Mutational study of a nanobody against a Bacillus cereus thermonuclease family protein

The starting design is a 117-residue nanobody that sits across strands, loops and a helix of a thermonuclease family protein from Bacillus cereus. Every structure and binding effect described here is predicted by computation rather than measured.

Target: MDGDTIIVDNKGQEKKVRMLLLDTPESVKPNEAPMPYRKEASHYTKQLLEGKTVELVYDKGQKQDHYQRDLAYVFLNRKCVESEILREGLGVVRYVKEPNTTLYEDFKQAQEEEKKEKKGVWSKNGYVTQKGKETSYN

Starting design: EVQLVESGGGLVQPGGSLRLSCVGSGRISDLYFVGWYRQAPGQEPEFLARIRFDGRLRYADSVKGRFTISRDLAKSTVYLQMDYLKPEDTAVYYCNALSLEEGRVAWGQGTQVTVSS

Folding the sequences together gives this model.
């Protein structure tokens, strides 16, 4: 499990879920330094969701990726997990591909508020770049 | 399964008003949000307004002050009041909703709004 990918138990079967519209820092290739905030993002997601029951919400488009991960929004106690991660500055809005974009405006707003606060990944000069609807790490 | 049906579209002159309705098949208080989008030919869908289960509202900057979202829970209906309409508001208008219970986003089939002399 990393910051934007979780494993859930669905009726006795494990299911890998990739959170839509979100990219958290993750391990890079072997022999490279880990991305800044990678452990913080992974730890935050784990602490928030471990042992909890979540609701998965599928958007209009593609339901799984090439790695057989479900593509969904994740909710806990009626709160959108992606929004919570973005508000902590532990992820960015990325992989914006129609038609799986219903929550894009919500996530973009959460990201811009944290950018103004220079929280998390936004506190590191030059680490995050925005182009159009996409945000990425350098 | 949640189903949404839009109505209230039509032809209106510039400066006019229309009220769109989005009727849900179940209780709209059970939906996480209900919102409105529009799409003109050749363009990406544009978010307009959204009302969340707790009554919280959001509007796109492009329509603030002209469009108002509201709901009538007894009628399972969400409205979009559109005032001071302009030719650039011409589009197919869709409502959508997020259902936590069903684990999906639902969309209506759309209603055409045309603003023209």

Numbering runs sequentially along each chain, without an antibody scheme. In the binder's CDR3, G103 and V105 form backbone hydrogen bonds with the backbone of target Y58, while L98 and L100 cover a largely nonpolar patch around target V57, F75 and L103. From CDR1, Y32 meets target F75 and R78, and F33 meets target T102 and L103. In CDR2, R50 and R58 form salt bridges with target D106.

Trial 1 is F53->Y in CDR2, where the phenylalanine rests against target R78. Predicted affinity is essentially unchanged, and the starting design remains the incumbent, the best design so far. Tyrosine makes the same contact, so its hydroxyl appears to add little.

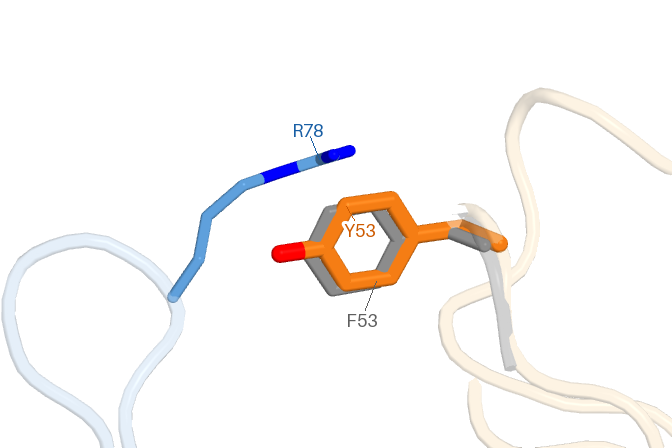
F53->Y beside target R78, with the old side chain in gray, the new one in orange and target residues in blue. In every panel, a dashed line is a polar contact in that particular model; only those that persist from model to model count as bonds in the text.

Trial 2, L100->D, replaces a CDR3 leucine that lies against target F75 and R78. The mutation is computed to be strongly unfavorable and is discarded. No reliable pose emerges. Aspartate could in principle pair with the arginine, but the cost of putting a charge against the phenylalanine ring probably dominates.

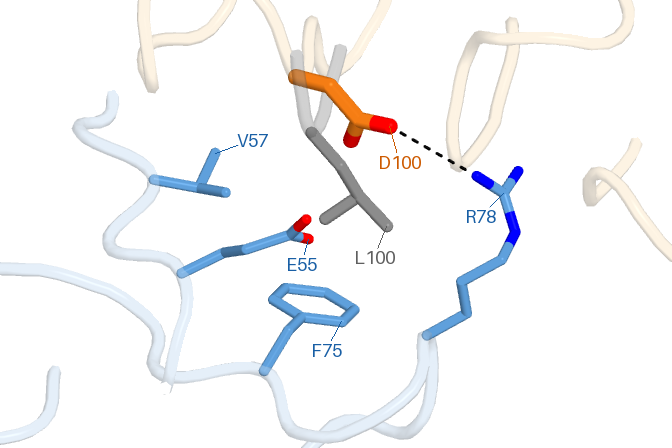
L100->D with target E55, V57, F75 and R78.

Trial 3 is F53->Q + L98->S. Binder F53 touches target R78, and L98 sits among target V57, F75 and L103. Predicted affinity is far lower, so the incumbent stays. The variant cannot be placed with confidence. A small polar serine would leave the nonpolar patch poorly covered, though the glutamine may contribute too.

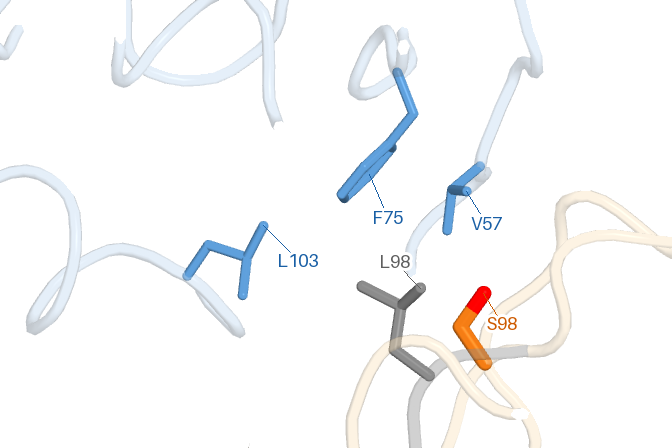
L98->S with target V57, F75 and L103.

In trial 4, L31->Q + L100->F, the CDR1 leucine has no persistent target contact, while L100 leans on target F75 and R78. The pair is predicted to destabilize the complex greatly and is dropped. F100 keeps those partners and adds target E55 and V57, but binder Y32 loses its hold on target R78. The ring may crowd its neighbors, although an effect of Q31 on CDR1 cannot be excluded.

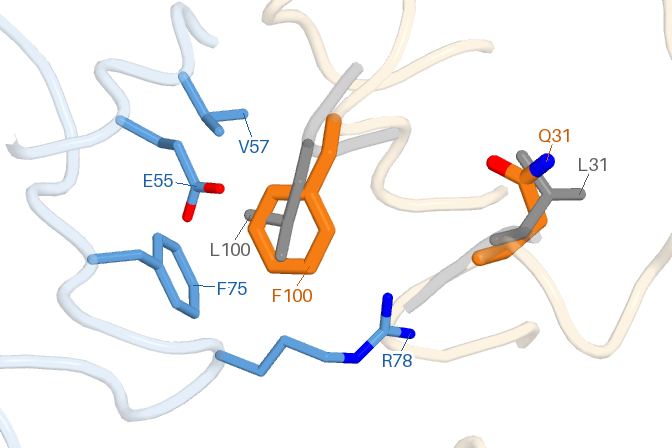
L31->Q + L100->F with target E55, V57, F75 and R78.

Trial 5 makes R58->F in CDR2, where the arginine forms a salt bridge with target D106 and a hydrogen bond with target Q109. The computed effect is about neutral, and the incumbent stands. Phenylalanine only grazes Q109. The lost bridge may be dispensable here because binder R50 also pairs with D106.

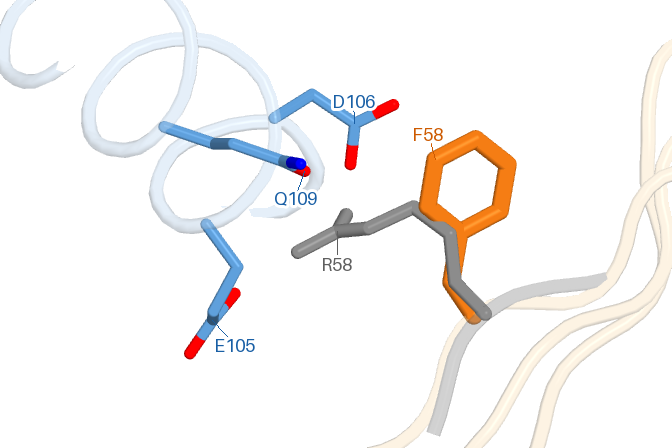
R58->F with target E105, D106 and Q109.

Trial 6, F33->I + F53->E, changes a CDR1 ring touching target T102 and L103 and the CDR2 ring touching target R78. Predicted affinity is higher, and this variant becomes the incumbent. I33 keeps the contact with L103, and E53 forms a salt bridge with R78, a natural pairing of opposite charges.

The surrounding interface also shifts. Binder R58 now bridges to target E105, binder N96 hydrogen-bonds to target T102, and binder L98 reaches target Y73. Meanwhile binder Y32 releases target R78, and framework Y37 loses its hydrogen bond to the target T102 backbone. This trial alone cannot divide the credit between the mutations.

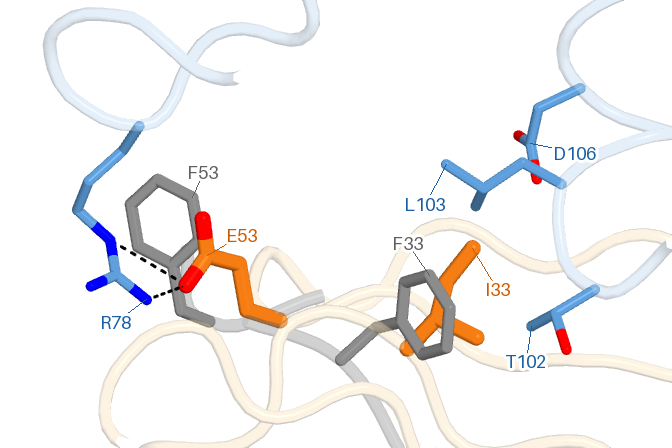
F33->I + F53->E with target R78, T102, L103 and D106.

Trial 7 is R58->Q + E101->S. Binder R58 pairs with target E105, hydrogen-bonds to Q109 and lies near the like-charged K108, whereas E101 in CDR3 has no lasting contact. The combination is computed to be highly unfavorable and is not kept. Q58 hydrogen-bonds to target Q109 and the E105 backbone but cannot form a salt bridge, and binder N96 and L98 lose their newly gained contacts. Removing either charge could be responsible.

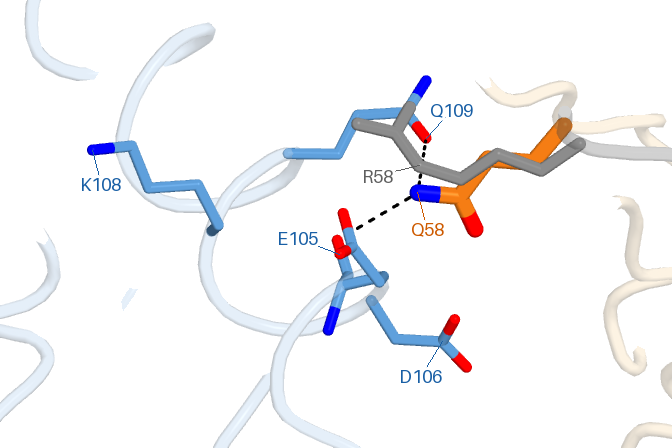
R58->Q with target E105, D106, K108 and Q109.

Trial 8, I33->F, restores the original ring where isoleucine touches target L103, leaving binder E53 in place. Predicted affinity is lower, so I33 is retained. The ring regains target T102, but the links from binder R58, N96 and L98 to target E105, T102 and Y73, respectively, disappear. This reversal isolates a benefit of isoleucine, whose smaller size probably lets its neighbors settle against the target.

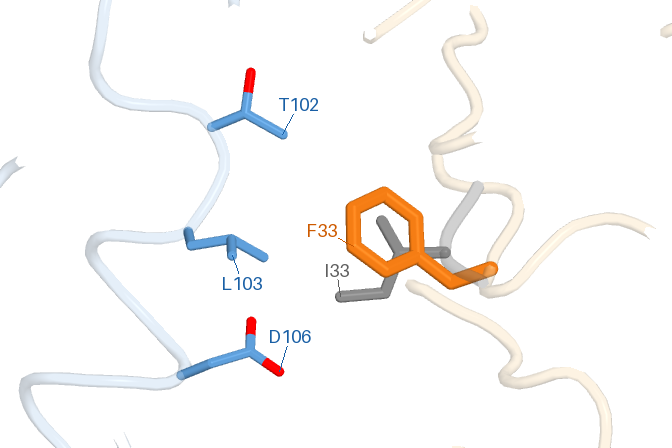
I33->F with target T102, L103 and D106.

Trial 9 alters adjacent CDR3 residues with L98->N + S99->N. The leucine nestles among target V57, Y73, F75 and L103, while the serine just brushes V57. A large destabilization is predicted, and the incumbent is unchanged. There is no trustworthy pose to inspect, but an amide seems a poor substitute for leucine in such nonpolar surroundings. The part played by N99 is unresolved.

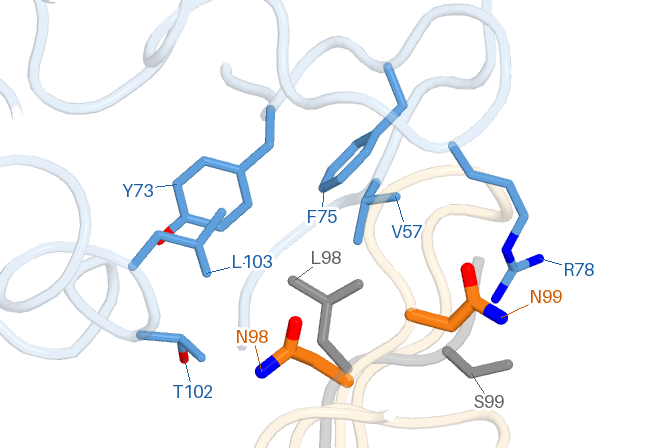
L98->N + S99->N laid onto the incumbent's pose, with target V57, Y73, F75, R78, T102 and L103.

Trial 10 is I28->L + V105->F. I28 in CDR1 makes no consistent contact; V105 in CDR3 pairs with the backbone of target Y58 and rests on target D59 and T102. Predicted affinity falls sharply, and neither mutation is kept. F105 additionally reaches target V57, Y73 and L103, but its backbone hydrogen bond is gone, as is the bridge from binder R58 to target E105. The bulky ring plausibly pries the backbones apart, though L28 is not tested separately.

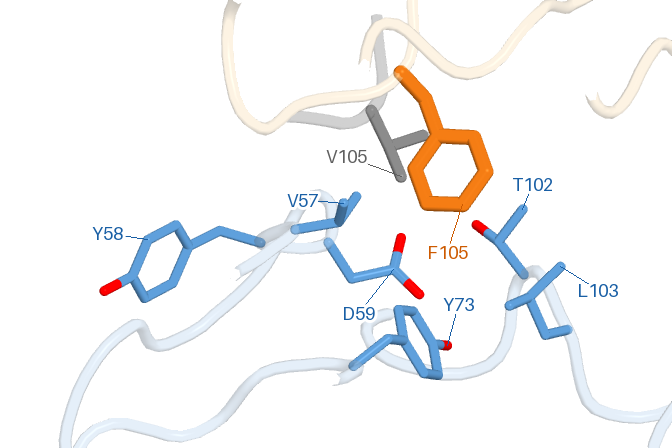
V105->F with target V57, Y58, D59, Y73, T102 and L103.

Trial 11, R58->P + L98->S, replaces the arginine facing target E105 and Q109 and the leucine facing target V57, Y73, F75 and L103. The result is computed to be very unfavorable and is set aside. As with the other variants lacking L98, no dependable pose is found. That pattern points to the leucine, although proline could also distort the binder's backbone.

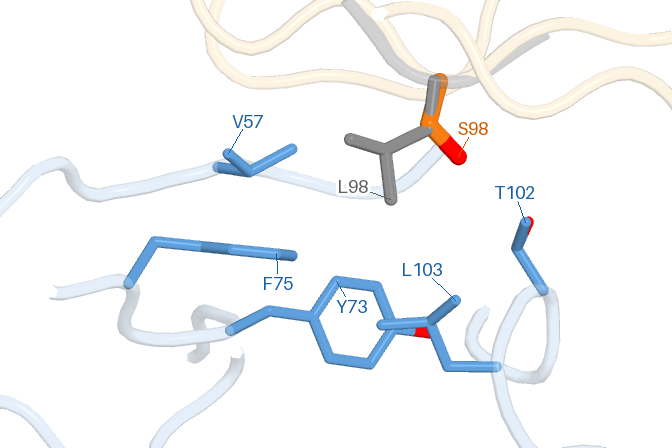
L98->S laid onto the incumbent's pose, with target V57, Y73, F75, T102 and L103.

Trial 12 makes V105->N, at the valine that bonds to the backbone of target Y58 and touches target D59 and T102. The mutation is predicted to destabilize the complex severely, so valine stays. Asparagine preserves the backbone bond and adds hydrogen bonds to D59 and T102, while binder N96 loses its own to T102. The new bonds probably fail to repay the cost of stripping water from the amide.

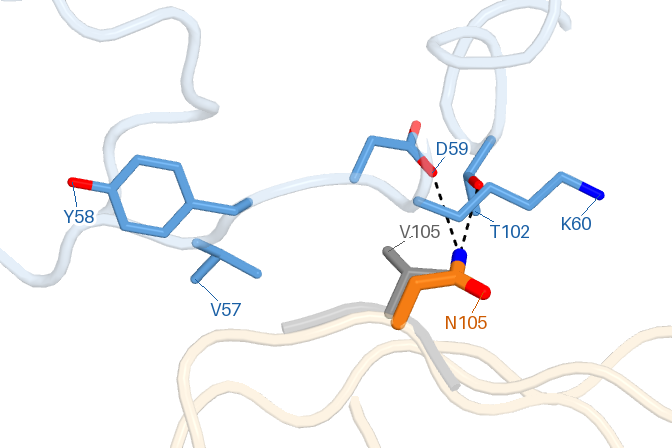
V105->N with target V57, Y58, D59, K60 and T102.

Trial 13, L100->I, exchanges the leucine on target F75 and R78 for its isomer. The change is computed to be favorable, and I100 joins I33 and E53 in a new incumbent. Isoleucine keeps both contacts and adds target E55, and binder D30 gains a backbone hydrogen bond to target R78. Branching nearer the backbone seems to improve the fit while preserving size and nonpolar character.

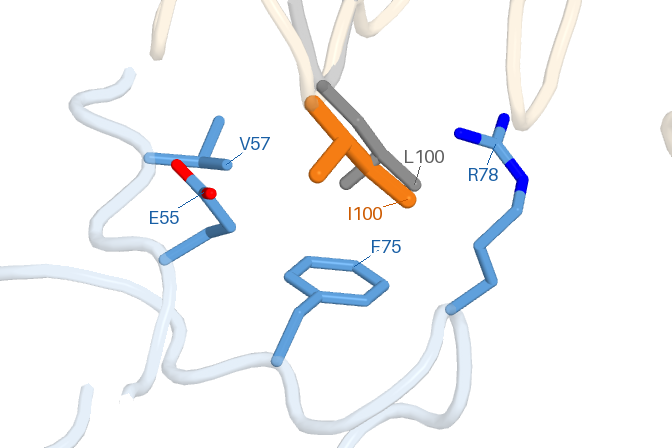
L100->I with target E55, V57, F75 and R78.

Trial 14 is R58->Y, at the arginine that bridges to target E105 and hydrogen-bonds to target Q109. Predicted affinity is lower, and the incumbent holds. Tyrosine hydrogen-bonds to target R87 and lies against D106 and Q109, but the salt bridge is lost, along with the contacts of binder D30 with target R78 and binder I33 with target L103. Since phenylalanine is tolerated here in the starting design, the arginine may matter more once it pairs with E105.

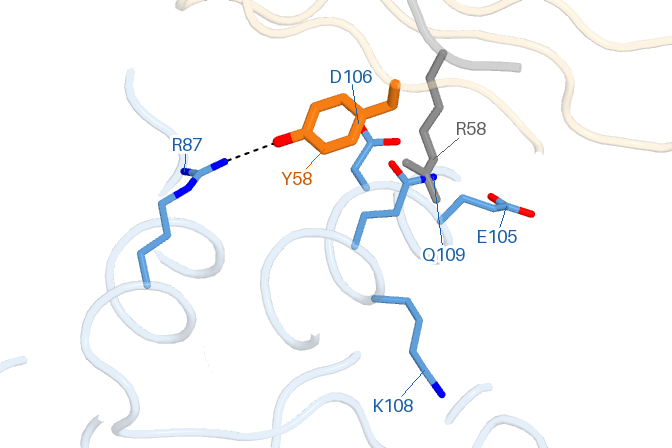
R58->Y with target R87, E105, D106, K108 and Q109.

Trial 15, G103->L, adds a side chain to the CDR3 glycine whose backbone pairs with target Y58. Predicted affinity stays about level, and the mutation is not adopted. The leucine maintains the pairing and touches target E55, L56 and V57. There appears to be room for it, but the contacts do not explain why the extra packing brings no gain.

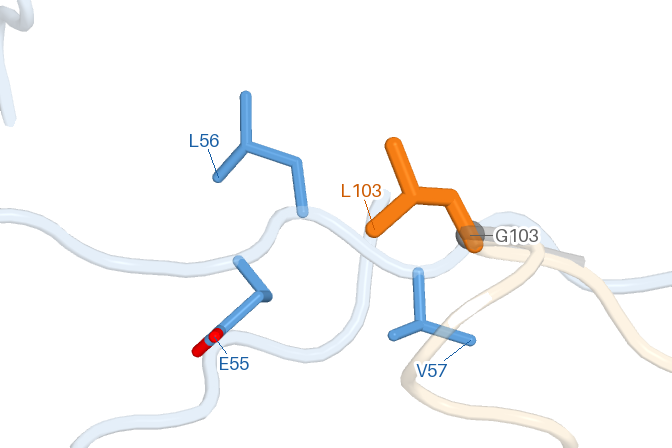
G103->L with target E55, L56 and V57.

Trial 16 combines R58->Y + I100->M. The arginine engages target E105 and Q109, and the isoleucine engages target E55, F75 and R78. The pair is predicted to destabilize the complex and is left behind. Tyrosine again trades the salt bridge for a hydrogen bond to target R87, while methionine keeps the partners of isoleucine and CDR1 contacts rearrange. The tyrosine alone gives a similar outcome, so it may account for the loss, with no evident rescue by methionine.

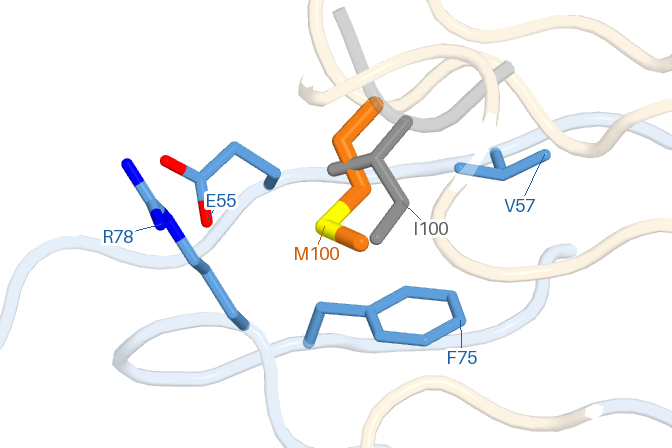
I100->M with target E55, V57, F75 and R78.

Trial 17 is R52->N + E53->T in CDR2. Binder R52 lies near the like-charged target R87, and E53 forms its salt bridge with target R78. Predicted affinity is much lower, and the incumbent remains. N52 only skims target D106, T53 scarcely reaches R78, and binder R58 loses its bridge to target E105. Lost charge pairing probably outweighs any relief from repulsion, though the two mutations cannot be separated.

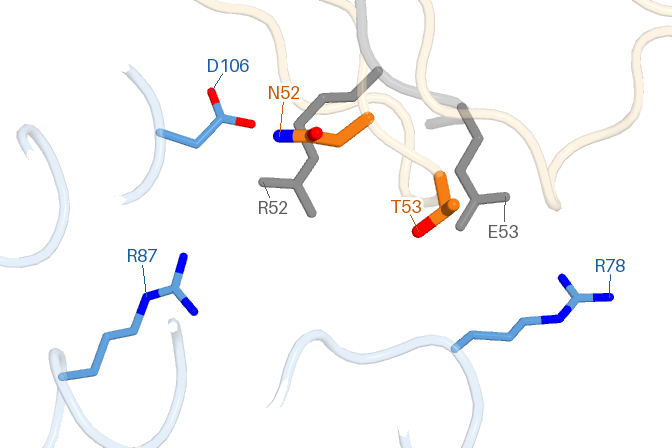
R52->N + E53->T with target R78, R87 and D106.

The best design overall is the incumbent from trial 13, carrying F33->I + F53->E + L100->I. Its predicted affinity is higher than that of the starting design, and its interface is modelled with confidence.

Final design: EVQLVESGGGLVQPGGSLRLSCVGSGRISDLYIVGWYRQAPGQEPEFLARIREDGRLRYADSVKGRFTISRDLAKSTVYLQMDYLKPEDTAVYYCNALSIEEGRVAWGQGTQVTVSS

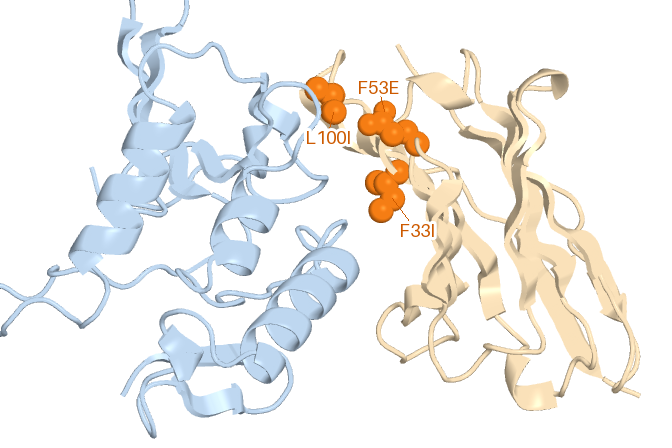
The whole final complex, with the target in pale blue, the binder in pale orange and the side chains that differ from the start as orange spheres.

Against this target, the predictions favor a CDR3 that combines backbone pairing with closely fitted aliphatic side chains. Binder positions 103 and 105 pair with target Y58, with glycine or leucine acceptable at 103 and valine preferred at 105. Leucine at binder position 98 covers target V57, Y73, F75 and L103, and isoleucine at 100 suits the surface around target F75 and R78. At binder position 33, isoleucine is favored over phenylalanine beside target L103.

Around that core, the predictions favor complementary charges. In the final model, binder E53 and E101 pair with target R78, binder R50 with target D106, and binder R58 with target E105, although only R58 among these is replaced on its own. They argue against polar residues at binder positions 100 and 105 and, on the evidence of paired mutations, against polar residues at 98, phenylalanine at 100 or 105, and stripping charges from CDR2. Added contacts alone do not assure higher predicted affinity, especially when they displace a backbone hydrogen bond or a salt bridge.